User: What is the starting design, and how does it sit on its target? These are the sequences.

Target, an RNase H type-1 domain-containing protein from Araneus ventricosus: MHSQWHTITYDKRKPSKEEIEIYTDGSKINDQVGAAIVVFYYNAEIYSRTIRLSDFATVYQAEVTGIQMALEFISTIGPWNKINLYTDSLSVLEALNIFKTSKQEILAIKNDILKMSKEKSITLHWIPAHTGIQGNETADSYAKKATKRPNIEKIPKKSFKQ

Starting minibinder, 74 residues: MKIPPKEEAELLRIFFMSPDDISADDFIETVAARFGGRPELAVAFAEKVLAYPEGAWPPAYRRKARITLRHYKQ

Computed backbone of the complex, before any changes:
Amino acid sequence: MHSQWHTITYDKRKPSKEEIEIYTDGSKINDQVGAAIVVFYYNAEIYSRTIRLSDFATVYQAEVTGIQMALEFISTIGPWNKINLYTDSLSVLEALNIFKTSKQEILAIKNDILKMSKEKSITLHWIPAHTGIQGNETADSYAKKATKRPNIEKIPKKSFKQ
Amino acid sequence: MKIPPKEEAELLRIFFMSPDDISADDFIETVAARFGGRPELAVAFAEKVLAYPEGAWPPAYRRKARITLRHYKQ
């Protein structure tokens, strides 16, 4: 049997206009690290967020942070139940697809997705980098700009019950 | 009344991208810039937000919906 919640897909189809599409990316330039998400609905960008990370962060950690920001956004969209999350990071997707992991940030992401999947359909997609996929190139551009932000941030945890 | 999807996306952007603590006047200026000629769409969207139970939307978005209704439904 496969994993309980999702499989990784290779996206050879156009994204659905009727679903929420979220692209994530991480970037490290001149030892400065940034991450971004960008969200589309009906081909219109409806949300974006960037974050500057510690200079000690890796690209992998930036890509994980992008996923974390996407999950935070998903928790705010009450009426939309079908969500597609896109990354060009095979290593993050493989980490999420493993039955057991000792990495605390990966465990937390898996648990959040499991909770959300009770009421939302969340599909994770791998997409190739630098091949003209508009949303991925937008996320890449935003992540690169985030490396130049002056202030390092942590992802804030917010209650969604309020 | 059903909101056309592209207008709904623009309303979503206005709600999500406006600061949580935006003043009522600044928020209405943002809404009116796109929807001042068709305020019924902004009203319908605000009513949709408030039709969900408390907790389904963040408090800031419910506040933005109330500001919209107060302005256009007086």

Advisor: Every structure and binding effect described here is a computed prediction, not a measurement. The binder's first helix lies against the target's strands, with Leu12 and Phe16 meeting a largely hydrophobic patch around target Ile46. Binder Glu8 hydrogen-bonds to target Tyr41, and binder Arg13 forms a salt bridge with target Glu45. A binder loop carrying Tyr52, Trp57 and Pro58 rests against target Thr76, Pro79 and Trp80.

User: What does Ala9Gln do in the binder's first helix?

Advisor: Predicted affinity falls, so the starting design remains the running best. Ala9 only grazes target Tyr41, Ala44 and Ile46, and with glutamine the binder has no reliable placement. There may be little room for a longer side chain.

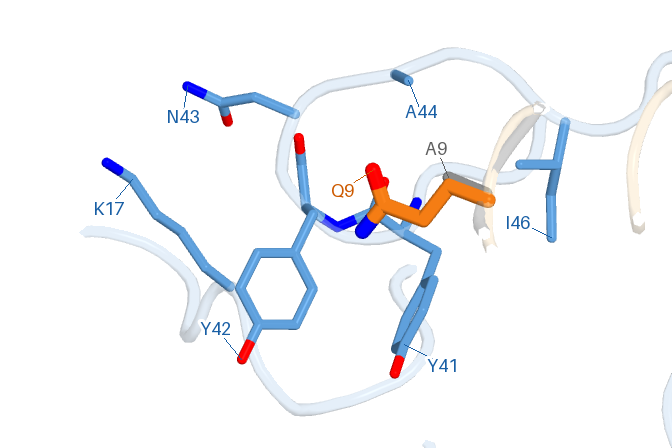
Ala9Gln is overlaid on the earlier pose near target Tyr41, Ala44 and Ile46, with the old side chain gray, the new one orange and target residues blue. Here and below, any dashes link polar atoms that lie close in one sampled model; the description keeps to bonds found in a majority of the models.

User: What about Tyr52Lys, in the binder's loop?

Advisor: This variant is predicted to bind more weakly and is dropped. Tyr52 rests against target Pro79, whereas the lysine version's pose is uncertain. Aromatic rings often stack well on proline, and a flexible, charged chain is probably a poor substitute.

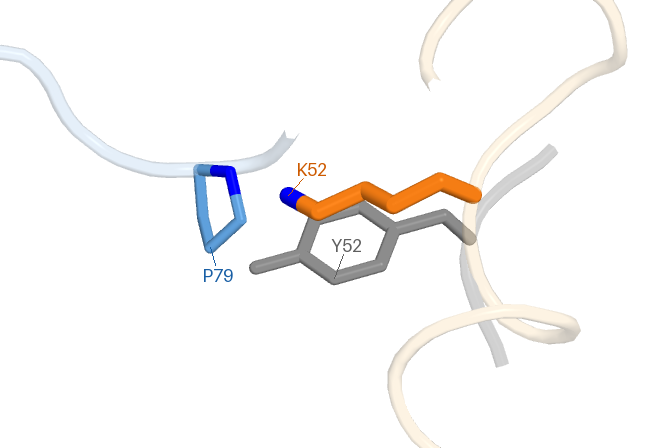
Tyr52Lys is shown beside target Pro79.

User: How does Ala9Arg fare?

Advisor: It is inferior by the score, so Ala9 stays. Its light contact with target Tyr41, Ala44 and Ile46 again gives way to an uncertain pose. Glutamine and arginine are both long and polar, so size, polarity or both could be responsible.

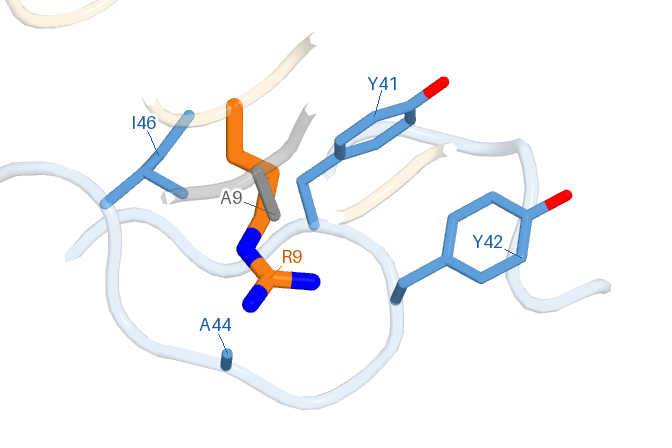
Ala9Arg is shown with target Tyr41, Tyr42, Ala44 and Ile46.

User: And swapping isomers, with Leu12Ile?

Advisor: Predicted binding is weaker, and the change is discarded. Leu12 nestles among target Tyr41, Ile46 and Trp80, but the isoleucine variant cannot be placed with confidence. Isoleucine is similarly hydrophobic but branches closer to the backbone, which suggests that shape matters here.

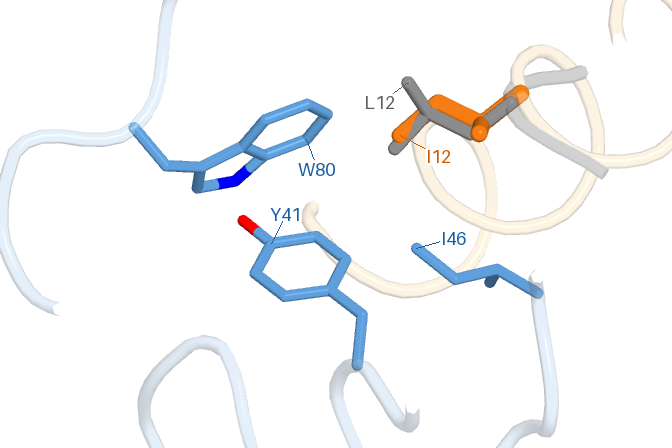
Leu12Ile is shown among target Tyr41, Ile46 and Trp80.

User: What happens with Phe16Tyr?

Advisor: Predicted affinity drops, leaving the running best unchanged. Phe16 contacts target Ile46, Phe73 and Ile77, and tyrosine yields no dependable pose. Its added hydroxyl may crowd this nonpolar patch or be buried without a hydrogen-bond partner.

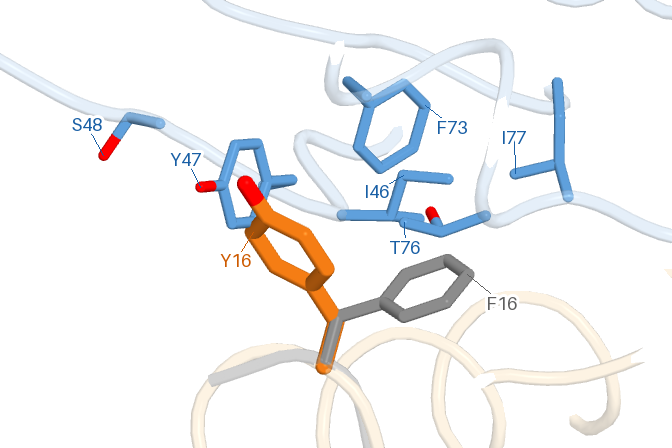
Phe16Tyr is overlaid on the earlier pose near target Ile46, Phe73 and Ile77.

User: What does Ala56Ile do in the loop?

Advisor: The design is predicted to bind more tightly and becomes the running best. Ala56 just brushes target Gly78, while isoleucine lies against both Gly78 and Pro79. Glycine leaves the backbone accessible and proline offers a nonpolar ring, so the larger hydrophobic side chain plausibly covers surface that alanine leaves unused.

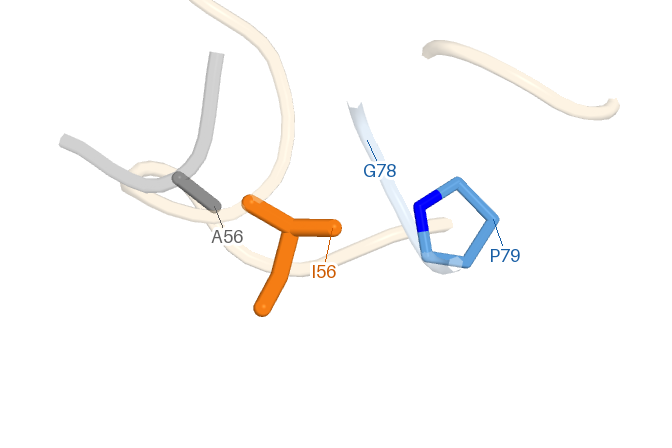
Ala56Ile is shown against target Gly78 and Pro79.

User: With Ile56 in place, how does Phe16Tyr do?

Advisor: Predicted binding is far weaker than for the running best, and Phe16 stays. In this background the phenylalanine touches target Ile46, Tyr47 and Phe73, and tyrosine again leaves the pose unresolved. The hydroxyl appears unwelcome with either residue at position 56.

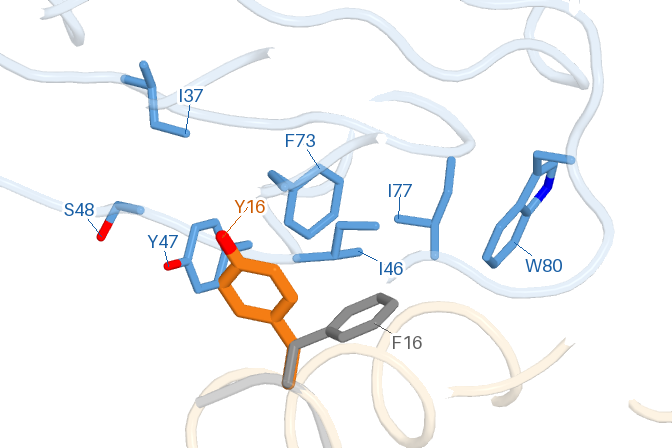
Phe16Tyr is overlaid on the earlier pose near target Ile46, Tyr47, Phe73 and Trp80.

User: What about Trp57Ile, next to Ile56?

Advisor: Predicted affinity falls sharply, so the tryptophan is kept. Trp57 spans target Gly78, Pro79 and Trp80, while the variant has no trustworthy placement. Isoleucine is hydrophobic too, but it probably cannot cover this loop as a broad, flat ring does.

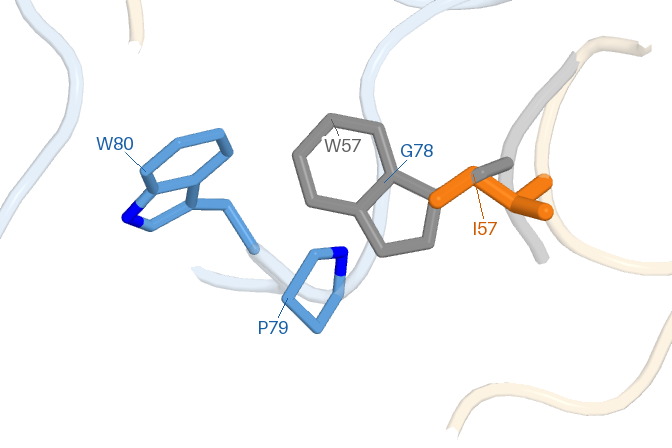
Trp57Ile is overlaid on the earlier pose beside target Gly78, Pro79 and Trp80.

User: What comes of Leu12Gly?

Advisor: It is far inferior by the score and is set aside. Glycine removes the side chain that meets target Tyr41, Ile46 and Trp80, and the pose becomes uncertain. It also tends to loosen helices. Together with the isoleucine step, this suggests a need for both leucine's bulk and its shape.

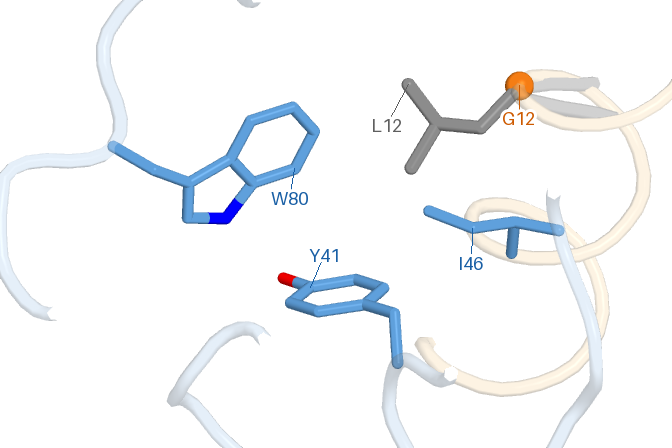
Leu12Gly is overlaid on the earlier pose among target Tyr41, Ile46 and Trp80.

User: How about Arg13Leu, one residue along?

Advisor: The variant is predicted to bind much more weakly and is not kept. Arg13 pairs with target Glu45 and leans on Ile46, whereas leucine gives no reliable pose. Leucine could supply nonpolar contact, but it has no charge to offer the glutamate.

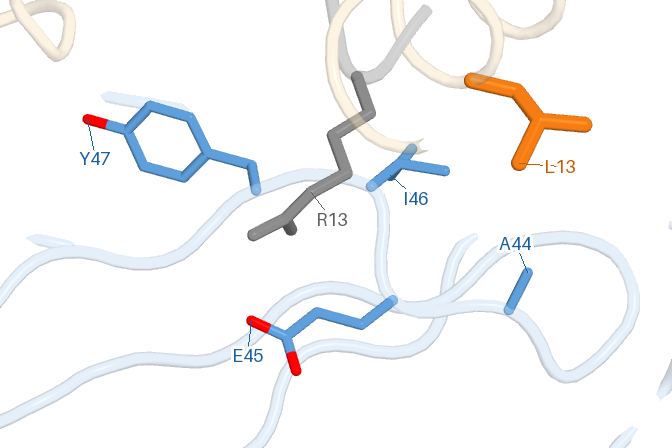
Arg13Leu is shown with target Ala44, Glu45, Ile46 and Tyr47.

User: And Arg13Tyr?

Advisor: Predicted affinity drops steeply, so the running best holds. The binder's placement is doubtful once tyrosine replaces the arginine beside target Glu45 and Ile46. A hydroxyl can donate a hydrogen bond, but that seems insufficient to replace the salt bridge.

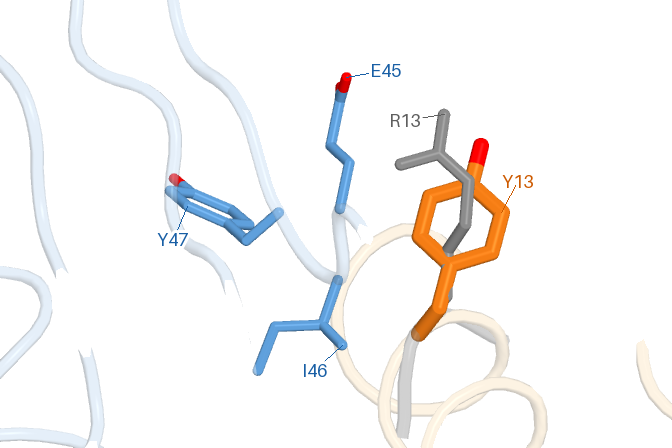
Arg13Tyr is overlaid on the earlier pose near target Glu45, Ile46 and Tyr47.

User: What does Arg13Met give?

Advisor: Predicted binding is much weaker, and Arg13 stays. Methionine resembles the flexible stem of arginine and might be expected to suit target Ile46, yet no dependable pose emerges. That points to arginine's charged tip, which meets target Glu45, as the important part.

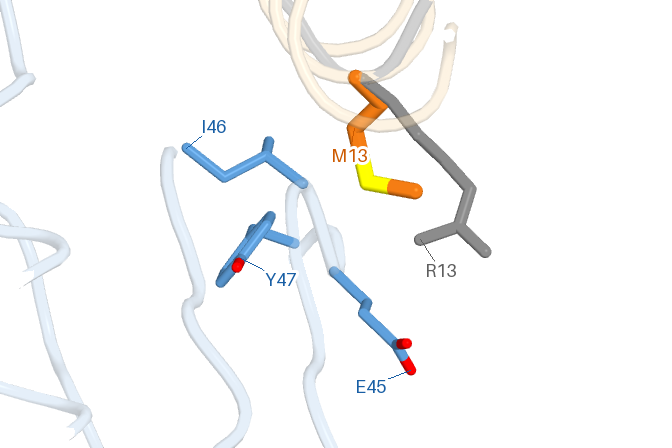
Arg13Met is overlaid on the earlier pose near target Glu45, Ile46 and Tyr47.

User: What happens with Pro5Ile, near the start of the first helix?

Advisor: Predicted affinity rises, and the design carrying Ile5 and Ile56 becomes the running best. Proline and isoleucine both contact target Tyr42, so no new partner explains the gain. Isoleucine may fit the aromatic ring more closely or alter how the helix begins.

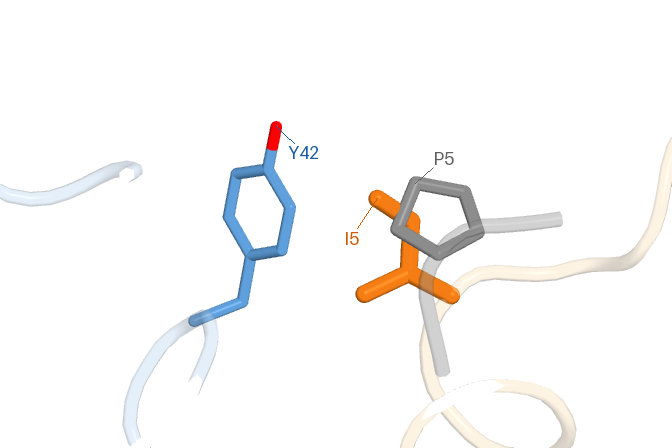
Pro5Ile is shown beside target Tyr42.

User: How does Arg13Asn fare in that design?

Advisor: It is inferior by the score and is not carried forward. Asparagine keeps the contact with target Ile46 and adds a hydrogen bond to that residue's backbone, but the salt bridge with target Glu45 is gone. The new bond apparently does not make up for the lost charge pair.

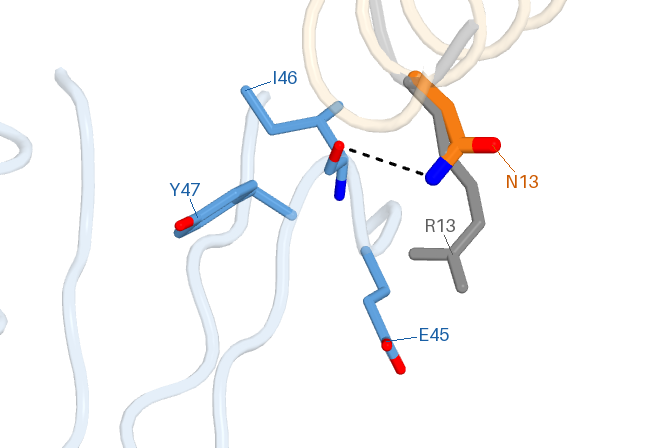
Arg13Asn is shown with target Glu45, Ile46 and Tyr47.

User: And Arg13Phe?

Advisor: This design is predicted to bind far more weakly, so arginine remains. Its contacts with target Glu45 and Ile46 give way to an unresolved pose. Phenylalanine shares a lack of positive charge with the other replacements tried here, which is the simplest reading of their losses.

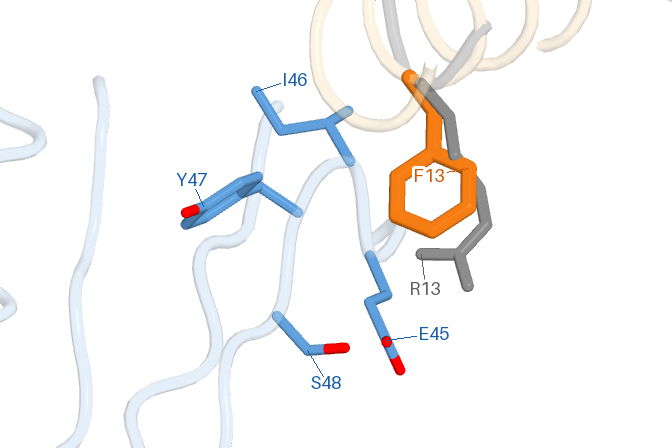
Arg13Phe is overlaid on the earlier pose near target Glu45, Ile46, Tyr47 and Ser48.

User: What does Phe16Leu do?

Advisor: Predicted binding is much stronger, making this the running best. Phe16 touches target Ile46, Tyr47, Phe73 and Trp80 in the preceding design, and leucine keeps all but Trp80. Meanwhile, binder Trp57, Pro58 and Tyr61 each gain contact with target Ile77. The smaller side chain may let that part of the binder settle closer. This reading also fits the losses with tyrosine, which is larger and more polar.

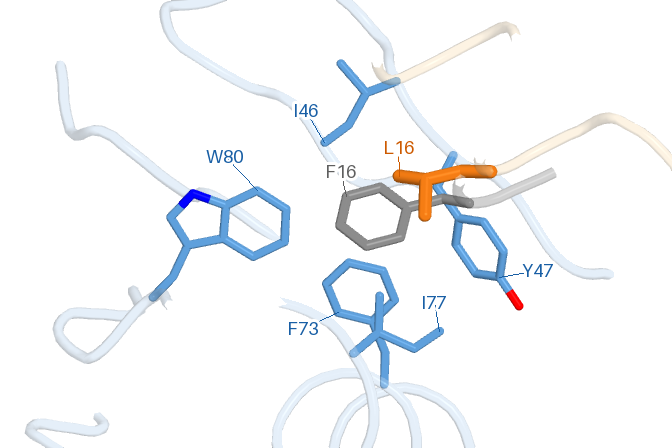
Phe16Leu is shown among target Ile46, Tyr47, Phe73, Ile77 and Trp80.

User: What about Glu8Phe?

Advisor: Predicted affinity falls a long way, and Glu8 is retained. The glutamate both lies against target Tyr41 and hydrogen-bonds to it, whereas the phenylalanine variant cannot be placed reliably. A ring could in principle stack on tyrosine, but it cannot preserve that bond, and its bulk may fit poorly.

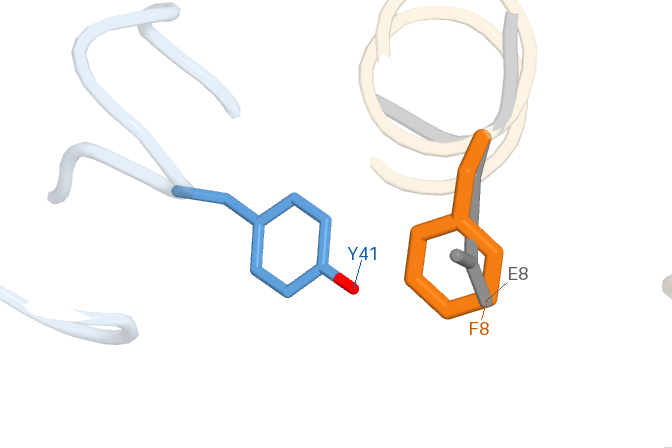
Glu8Phe is overlaid on the earlier pose beside target Tyr41.

User: Which design is best overall?

Advisor: It is the one carrying Pro5Ile, Phe16Leu and Ala56Ile. It is predicted to bind far more tightly than the starting design, and its interface is modelled with confidence.

Final sequence: MKIPIKEEAELLRIFLMSPDDISADDFIETVAARFGGRPELAVAFAEKVLAYPEGIWPPAYRRKARITLRHYKQ

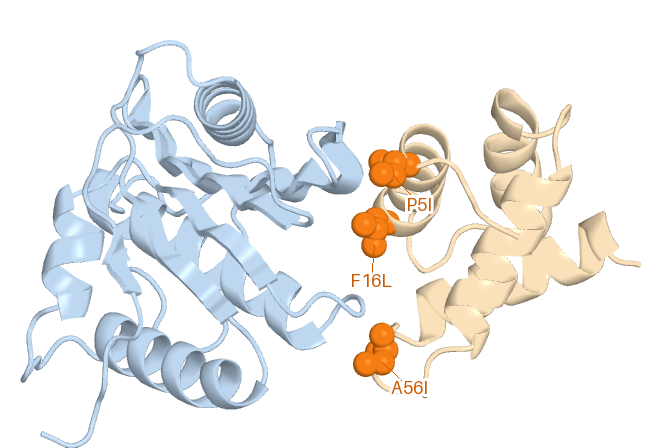
The whole final complex is shown with the target pale blue, the binder pale orange and the side chains that differ from the start as orange spheres.

User: What does this target want from a binder?

Advisor: The predictions favor well-fitted hydrophobic side chains alongside specific polar contacts. On the binder's first helix, they favor Leu12 against target Tyr41, Ile46 and Trp80, Leu16 against target Ile46, Tyr47 and Phe73, and Ile5 against target Tyr42. The polar contacts to preserve are binder Glu8's hydrogen bond to target Tyr41 and binder Arg13's salt bridge with target Glu45.

In the binder's loop, they favor aromatic Tyr52 on target Pro79 and broad Trp57 across target Ile77 to Trp80. Hydrophobic Ile56 covers target Gly78 and Pro79, and in the final model its backbone hydrogen-bonds to that of Gly78. Binder Met17, Pro58 and Tyr61 also contact the target, though no step tests them.

The predictions argue against long polar side chains at binder position 9, isoleucine or glycine at 12, and tyrosine at 16. They also disfavor trading the loop's aromatic rings for lysine at 52 or isoleucine at 57, replacing Glu8 with phenylalanine, or giving up the positive charge at 13.